# Changing a minibinder against an alpha/beta hydrolase

The target is an alpha/beta hydrolase from Methanomicrobia; the sequence shown may be one domain of it.

Target sequence: MLKVKVGVIDIPGDLQLFLNGNEPTEHKMVHDARAAAEVLRNQPGIDPDRIVYAGESNGARFAIITCALDLKARGVIAISTCGYSIDAAIASGKLVEPDQIRFYQSIDPETYLSKIPPRKFVMIHSVNDTIIPYENAEQTYTKAFEPKELYTVECATHGYCTEMAAHLKTELEAMVA

Starting binder, the first current lead: MKIKSAEELEKLAKASGLPLGAEIEVKPKSLDDDDDDIVVLILKYYDKDGNPFEIKIIAVKKK

In silico complex, binder last:
Amino acid sequence: MLKVKVGVIDIPGDLQLFLNGNEPTEHKMVHDARAAAEVLRNQPGIDPDRIVYAGESNGARFAIITCALDLKARGVIAISTCGYSIDAAIASGKLVEPDQIRFYQSIDPETYLSKIPPRKFVMIHSVNDTIIPYENAEQTYTKAFEPKELYTVECATHGYCTEMAAHLKTELEAMVA
Amino acid sequence: MKIKSAEELEKLAKASGLPLGAEIEVKPKSLDDDDDDIVVLILKYYDKDGNPFEIKIIAVKKK
């Protein structure tokens, strides 16, 4: 039986695609999200001016990038995520080759944070997240631009938890108002 | 074409030729305000280890 996985991320393999002049999978996934948004905008009964991107963990990274590139979107809500700190890797000398720098910058949501305003950038993160430590989310948040908000919760798990629900509702309602 | 159900939007999104063939799920949802009916389009992807992650596109119905 052939098992087909849809939309597979493999950063080392995608770096090789990029270095060989081919489009990396991460870029194609952003294109997918933008195309899906256009499908929604074209549907009768959908308000094309009231689109919000959201996600958690790795999905939130793509939601940030997609919101930044889709200028018609109202904002982004990013749960349990952080950027890759490519700026720090460059500054420390860990990343020096120009084509590698371009690739890693292109997939780091932090590269795109300056393109979010005047739309709101919202983060929600648990201080107890053991997969993405809170300080990593805070580091990404510090690099973002106003209007922005980082909500702190205390869920024991990585990802969505019911403590986040009120923050999601509040921000989504404000974004689509 | 008018969207009457999540199933119709799902079929249209798939037929629009998304390049990576992401798994697509559409969830109609009401917010607290009667004027805030939403549709959530979910694109599901996987990492190389088979772990899923999702991008959510949240749209609002016209009044």

The structures and the verdicts below all come from computer prediction; none was measured in a laboratory.

## L20R/L43F/Y45N

What happens when the binder's loop residue L20 becomes arginine while, on its second strand, L43 becomes phenylalanine and Y45 becomes asparagine?

The variant is expected to reduce affinity, so the starting design stays the current lead. L20 rests against the target's K28 and M29 and makes a backbone H-bond to its D32; R20 loses all of this and only grazes V6. F43 keeps D32 but trades A33 and A36 for V6 and M29. N45 gains an H-bond to the backbone of G7 but loses Y45's H-bond to D32. The whole binder also shifts, so no single change can be blamed. One likely factor is that arginine's positive charge suits a site beside K28 poorly.

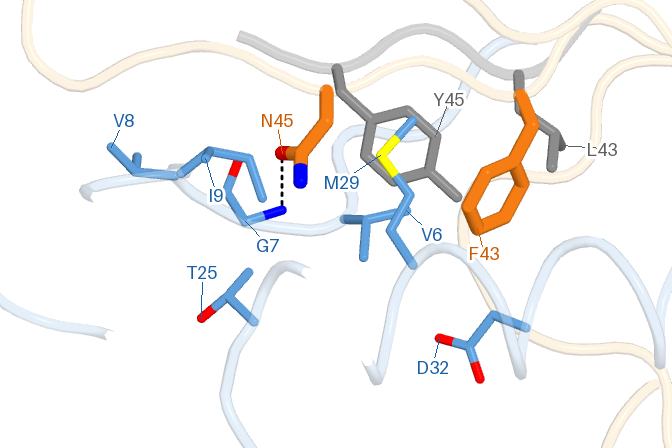
Close-up of Y45N and L43F, with the old side chains gray, the new ones orange and the target's residues, including G7, M29 and D32, blue. These views use one predicted model apiece and draw its polar contacts as dashes; the text goes by what most predictions agree on, which may be fewer bonds.

## A13L/P19S

A13 sits on the binder's first helix, just grazing the target's V39, and P19 sits in the following loop against D32. What do leucine at 13 and serine at 19 do?

Together they are computed to be favorable, and this variant becomes the current lead. L13 now reaches A36 and V39, adding greasy surface where alanine offers little. S19 makes H-bonds to D32 through both its backbone and its side chain, where proline has only packing. A small polar residue plausibly suits the acidic D32, though the two changes are not tested apart.

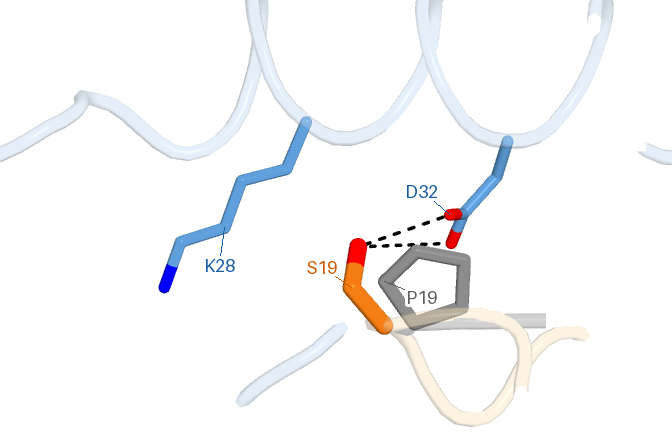
Close-up of P19S beside the target's K28 and D32.

## L20G/Y45F/E54D

Now the loop's L20 becomes glycine, strand residue Y45 becomes phenylalanine, and E54, on the third strand, becomes aspartate. Does the interface gain or lose?

It gains: the variant is expected to enhance affinity and becomes the current lead. L20 gives up its side-chain contacts with V6, G7, T25, K28 and M29, but G20 pairs backbone to backbone with the target's G7 and keeps its backbone H-bond to D32. Its neighbors G21 and A22 also gain backbone H-bonds to D32, while S19's side chain loses its own. F45 still covers G7 and M29, and D54, like E54, only grazes the target. Glycine's flexibility may help the loop settle, but the three changes arrive together.

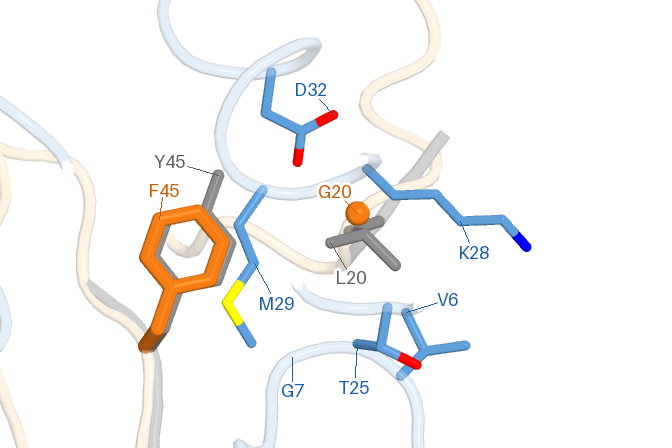
Close-up of L20G and Y45F near the target's V6, G7, K28, M29 and D32.

## M1H/L43Y/F53H

Can more polar rings serve at the binder's first residue, at L43 on strand two and at F53 on strand three?

This variant is computed to be strongly unfavorable, and the current lead stays. H1 finds new contacts with the target's P44 and G45. Y43 gains an H-bond to D32 but leaves A33 and A36; H53 gains one to N58 but leaves G59 and F62. In the loop, G20 loses its backbone H-bonds to G7 and D32, and G21 loses its own to D32. The new polar contacts probably do not repay the lost greasy ones.

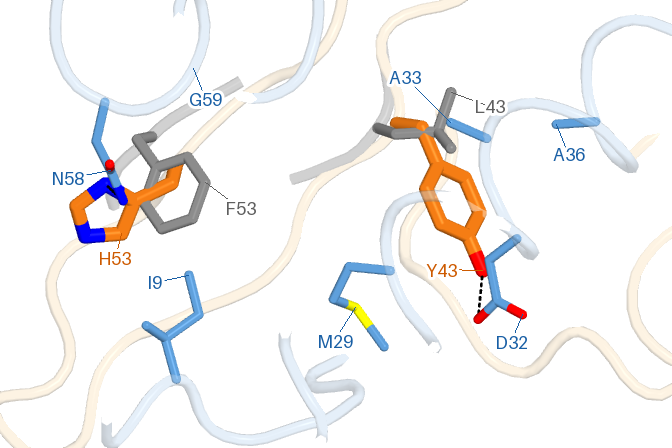
Close-up of F53H and L43Y with the target's I9, D32, A33, A36, N58 and G59.

## G21N/V60K

What if the loop's G21 takes on an asparagine side chain, and V60, near the end of strand three, becomes lysine?

The pair is expected to reduce affinity, so the current lead is kept. N21 rests against the target's V6 and G7 but loses G21's backbone H-bond to D32. Nearby, G20 loses its pairing with G7 and A22 its H-bond to D32. K60 keeps the backbone pairing with D47 and R50 and still touches V176, though it no longer rests against R50. A larger side chain at 21 may disturb the loop, but the pair does not isolate that effect.

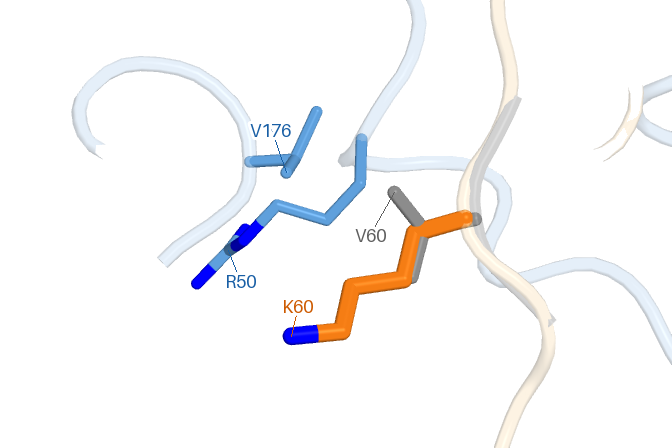
Close-up of V60K beside the target's R50 and V176.

## L18R/L41Y

L18 lies in the loop against the target's D32, and L41 sits on strand two against A36 and L40. How do arginine and tyrosine fare in their places?

They are computed to be unfavorable together, and the current lead does not change. R18 leaves D32 for a salt bridge with the target's E23 and contact with H31. Y41 keeps A36 and L40 and adds V39. Meanwhile the helix resettles: L9 swaps Q43 for A36 and V39, L12 loses V39, and L13 trades A36 for D32. The salt bridge is sensible chemistry, yet it seems not to offset the rearrangement.

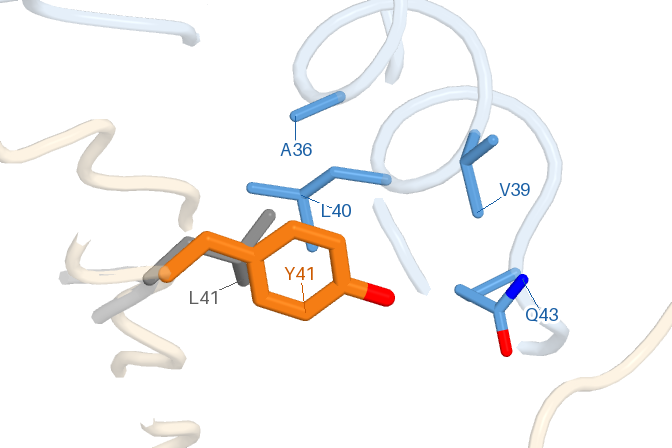
Close-up of L41Y with the target's A36, V39, L40 and Q43.

## M1L/L13Q/L18G

Suppose the first residue becomes leucine, while the helix's L13 becomes glutamine and the loop's L18 becomes glycine. Does the new contact at one end balance the changes in the middle?

No: the variant is expected to reduce affinity greatly, and the current lead remains. L1 does reach the target's I46, but Q13 loses A36 and V39, and G18 loses D32. L9 also leaves Q43, and G20 loses its backbone H-bonds to G7 and D32. On the far side, the binder's D32 gains a salt bridge with the target's K169 but sits near the like-charged E173. Replacing greasy leucines with a polar residue and a bare glycine is a likely part of the cost.

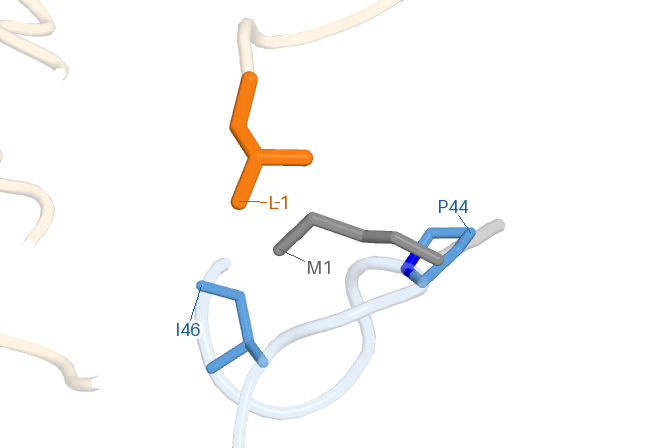
Close-up of M1L near the target's P44 and I46, with the old binder laid onto the new pose.

## L12V/K62R

What do two conservative changes do, valine for L12 on the helix and arginine for K62 near the chain's end?

The result is computed to be neutral, about level with the current lead, which stays in place. V12 touches the target's V39 more lightly than L12 does. R62 keeps the backbone pairing with G45 and the side-chain H-bond to the backbone of P44, adding another to that of I46. Both changes preserve character, greasy for greasy and positive for positive, which may be why little moves.

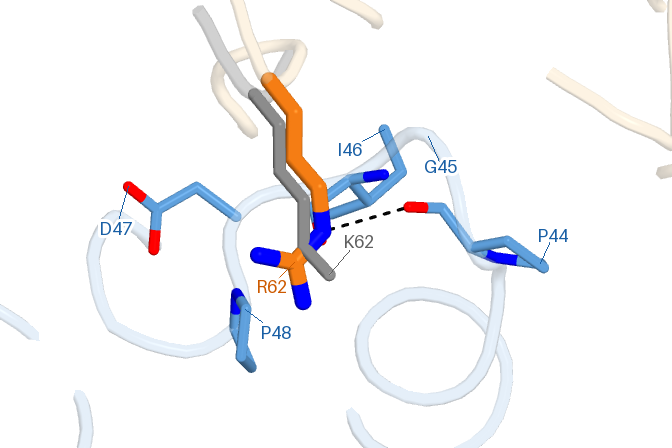
Close-up of K62R with the target's P44, G45, I46, D47 and P48.

## A22P/V60K

Here the loop's A22 becomes proline, and strand residue V60 becomes lysine. Does the interface depend on either original residue?

Not noticeably: the pair is expected to leave affinity about the same, and the current lead is retained. P22 loses A22's backbone H-bond to the target's D32 and only grazes that residue. K60 keeps its backbone pairing with D47 and R50 and its contacts with R50 and V176. Lysine's long chain can still offer greasy surface, which may explain why it is tolerated here.

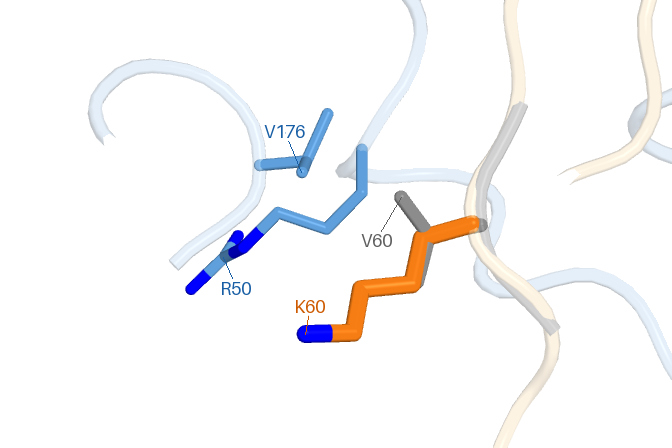
Close-up of V60K, with the target's R50 and V176 shown.

## K2V/K56A

K2 touches the target's P44 from the binder's first loop, and K56 pairs with A54 from strand three. What follows when valine and alanine replace these lysines?

The variant is computed to be unfavorable, so the current lead holds. Yet V2 still meets P44, and A56 keeps both its backbone pairing and its packing with A54. K48 even gains a backbone pairing with the target's I9. These contacts do not explain the loss.

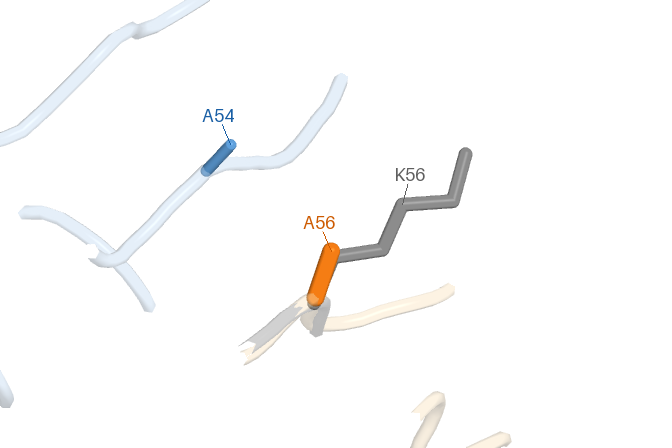
Close-up of K56A beside the target's A54.

## L41I/I58L

Does the exact shape of a greasy side chain matter at L41 on strand two and I58 on strand three?

Apparently little: swapping leucine and isoleucine is expected to have a neutral effect, and the current lead stays. I41 still covers the target's A36 and L40. L58 keeps its backbone pairing with V52 and its contact with L172, while also resting against V52. Elsewhere, I57 gains L40 and I55 loses A63. Size and greasiness are conserved, which fits the small effect.

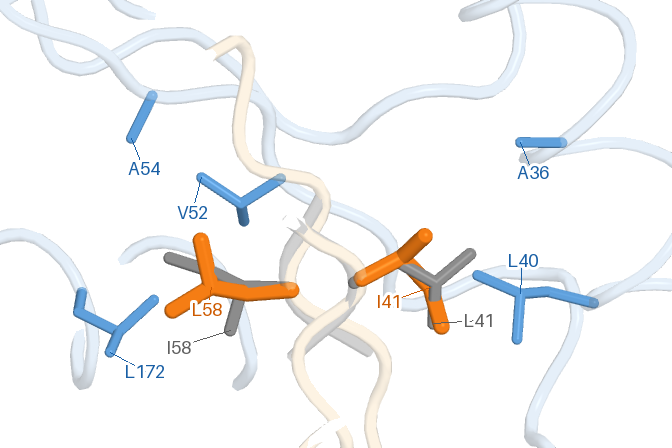
Close-up of I58L and L41I with the target's A36, L40, V52, A54 and L172.

## G21S/K56Y

Could a small hydroxyl at loop position 21 and an aromatic ring at strand position 56 add useful contacts?

They add contacts, but the variant is computed to be strongly unfavorable, and the current lead is unchanged. S21 keeps the backbone H-bond to the target's D32, adds a side-chain one, and pairs with the backbone of G7. Y56 keeps A54 and gains G55. In exchange, G20 loses its pairing with G7, and A22 loses D32. The rearranged loop may contribute, but the contacts do not fully account for so large a drop.

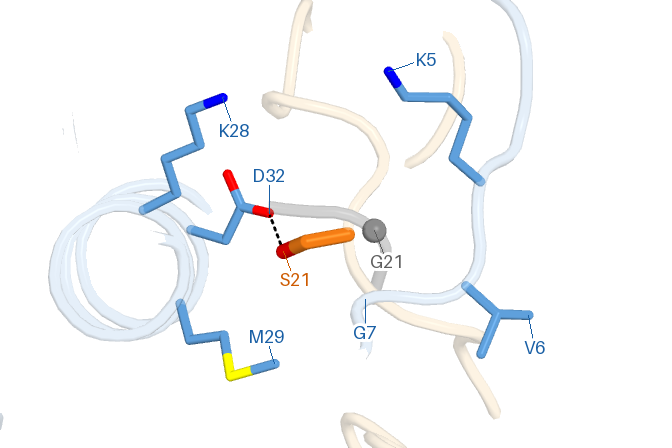
Close-up of G21S near the target's V6, G7, K28, M29 and D32.

## M1W/I58G/K61D

What if the first residue becomes a large tryptophan, while I58 on strand three is cut to glycine and K61 in the final loop becomes aspartate?

The combination is expected to reduce affinity greatly, so the current lead is kept. W1 meets the target's L40, Q43 and I46. G58 keeps the backbone pairing with V52 but loses L172, and D61 no longer grazes D47. I57 also leaves A33, and K62 loses its H-bond to the backbone of P44. Glycine has no side chain to cover L172, a probable share of the loss.

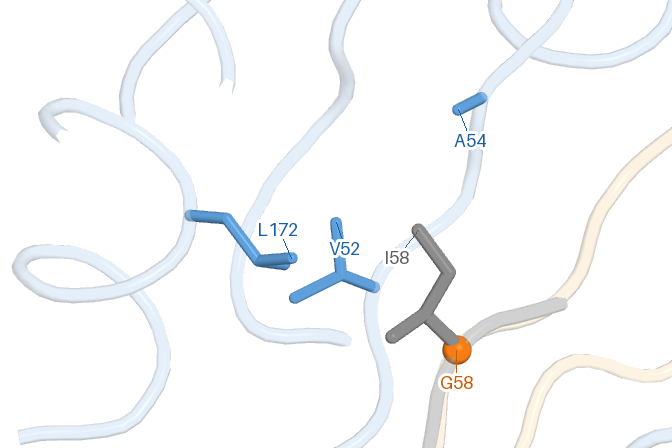
Close-up of I58G with the target's V52, A54 and L172.

## I3Q/Y46T/I57Y

I3 grazes the target's Q43, Y46 pairs with G7 and I9, and I57 faces A33, A36, A37 and Y53. How do glutamine, threonine and tyrosine perform there?

The variant is computed to be strongly unfavorable, leaving the current lead in place. Q3 loses its contact, and T46 keeps the backbone pairing with I9 but not with G7. Y57 gains an H-bond to the backbone of A33 and reaches L40 and I51, yet leaves A36. In the loop, G21 and A22 lose their H-bonds to D32. A bulky, partly polar tyrosine may fit poorly among small alanines, though three changes are mixed here.

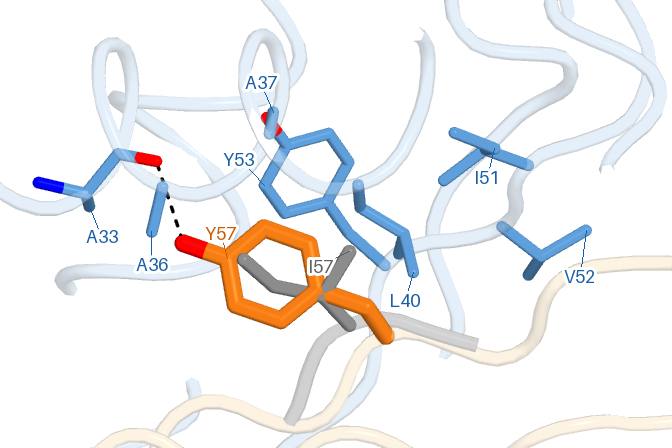
Close-up of I57Y with the target's A33, A36, A37, L40, I51 and Y53.

## F53H/I55Q

On strand three, F53 and I55 both meet the target's F62. Can histidine and glutamine take over?

They are expected to reduce affinity, and the current lead stands. H53 keeps the target's I9 and N58 but loses G59 and F62. Q55 loses A33, keeps F62 and A63, and gains an H-bond to T66. G20 and Y46 both lose backbone pairing with G7, while K48 gains a salt bridge with D10. Polar side chains likely suit this greasy patch less well.

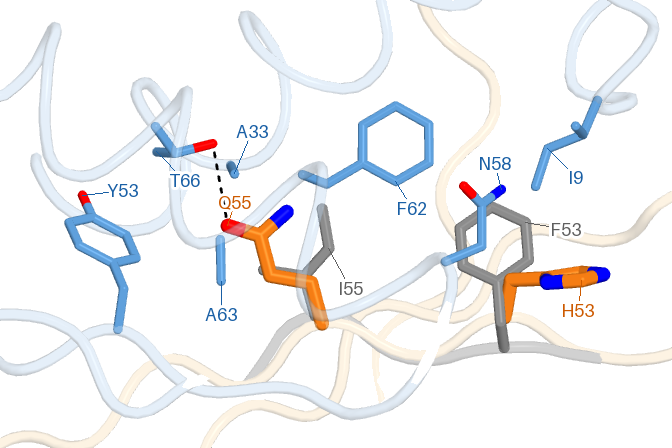
Close-up of I55Q and F53H with the target's I9, A33, N58, F62, A63 and T66.

## K61D/K63L

At the binder's tail, what happens when K61 becomes aspartate and K63 becomes leucine?

This is computed to be unfavorable, and the current lead is retained. K61 grazes the target's G45, I46 and D47; D61 grazes only G45. Position 63 touches nothing before or after. V60 loses its backbone pairing with R50, and K62 its H-bond to the backbone of P44. Exchanging a positive charge for a negative one near the acidic D47 is a plausible cost.

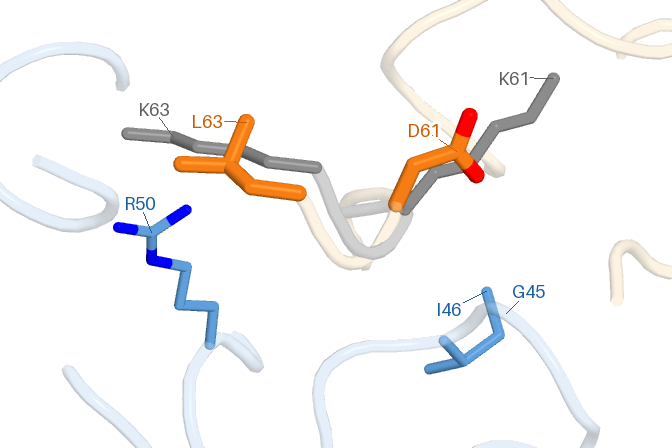
Close-up of K61D and K63L near the target's G45, I46 and R50.

## L12V/F45L/F53Q

Valine replaces L12 on the helix, leucine replaces F45 on strand two, and glutamine replaces F53 on strand three. Does the interface need those two aromatic rings?

The prediction suggests it may: the variant is expected to reduce affinity greatly, and the current lead remains. V12 only grazes V39 and Q43. L45 keeps the target's G7 and M29 and adds I9. Q53 gains an H-bond to N58 but loses G59 and F62, while G21 and A22 lose their H-bonds to D32. A polar chain in place of F53's greasy ring is the likeliest weakness, though not an isolated one.

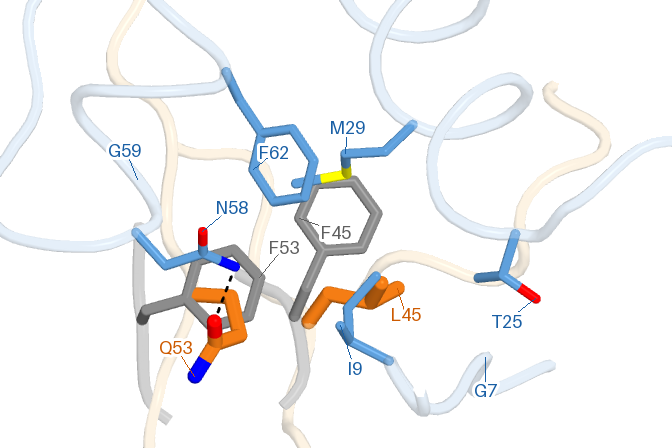
Close-up of F53Q and F45L with the target's G7, I9, M29, N58, G59 and F62.

## G20A/F45Y/K56E

How much do a single methyl group at G20, a hydroxyl at F45 and a reversed charge at K56 matter?

Together, a great deal: the variant is computed to be strongly unfavorable, and the current lead stays. A20 keeps its backbone H-bonds to the target's G7 and D32 and also touches K28 and M29. Y45 keeps M29 but leaves G7, and E56 still pairs with A54. G21 and A22, however, lose their H-bonds to D32. The added bulk at 20 may unsettle the loop, but the variant cannot single it out.

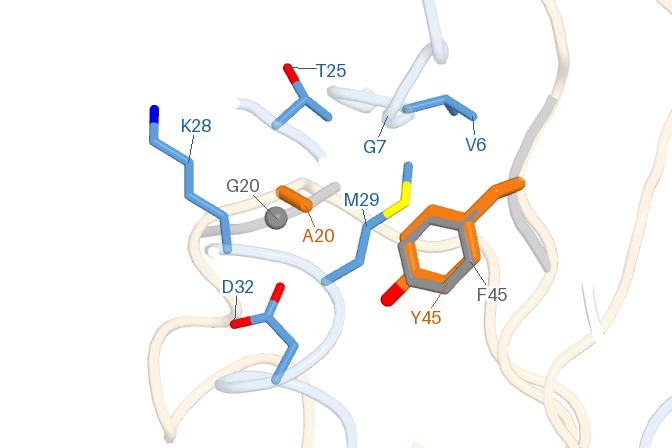
Close-up of G20A and F45Y with the target's V6, G7, K28, M29 and D32.

## I55W/K61Q

If I55 already fits a greasy patch on strand three, does a much larger tryptophan fit better, with K61 changed to glutamine alongside?

It does not appear to: the variant is expected to reduce affinity, and the current lead is kept. W55 holds the target's A33, F62 and A63 and adds M29 and G59. But L43 loses D32 and A36, and F53 loses G59. Q61 only grazes G45 and I46. The large ring may crowd its neighbors, taking contacts rather than adding to them.

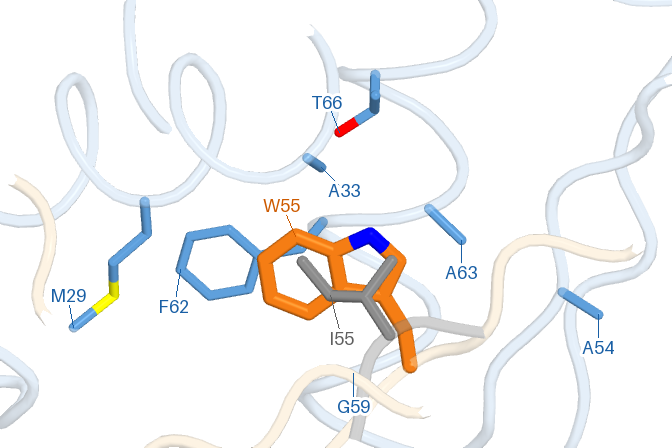
Close-up of I55W with the target's M29, A33, G59, F62 and A63.

## The design that leads

Which design stands at the end? It is the one carrying A13L/P19S and L20G/Y45F/E54D, and it is expected to bind far better than the starting design.

Final binder: MKIKSAEELEKLLKASGLSGGAEIEVKPKSLDDDDDDIVVLILKFYDKDGNPFDIKIIAVKKK

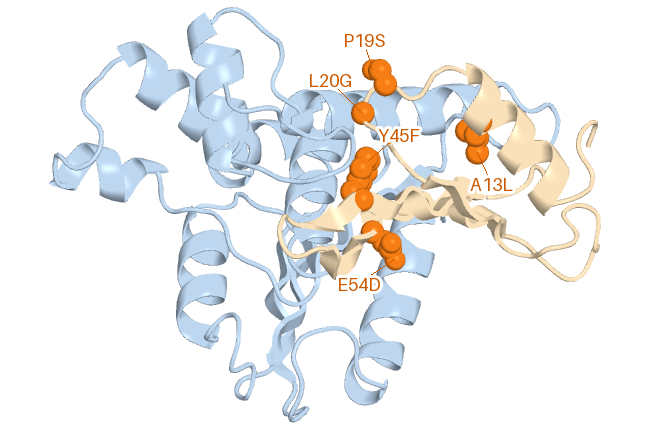
The whole final complex, with the target pale blue, the binder pale orange and the side chains that differ from the start shown as orange spheres.

## What this target wants from a binder

Where does the interface seem to live? Mostly on strands two and three, where L41, L43, F45, F53, I55 and I57 cover the target's greasy surface around A33, A36, L40, M29 and F62. The predictions favor greasy side chains of the right size here. Polar replacements at 43, 53 and 55 appear only in losing variants, and so do the larger W55 and Y57. Leucine and isoleucine seem interchangeable at 41 and 58, but glycine at 58 appears in a poor variant.

What does the loop need? Small residues at 19 to 21, whose backbones can reach the target's D32 and G7. Larger side chains at 20 or 21 appear only in losing variants once glycine is in both places, while proline at 22 is tolerated. On the helix, leucine at 13 belongs to a winning pair, and valine at 12 is tolerated in one variant.

What about the edges? Strand three and the tail pair by backbone with A54, V52, D47, R50 and G45, so that strand should stay free to pair. Arginine can stand in for K62, and V60K is neutral in one pairing and part of a loss in another. Every replacement of K56 or K61 falls in a losing variant, so keeping both lysines is the cautious choice, although their contacts explain little.

What should a designer avoid? The predictions warn against trading greasy contact for a lone new H-bond or salt bridge, and against judging a change by the contacts it adds. Most changes are tested in company, so these lessons are leanings rather than rules.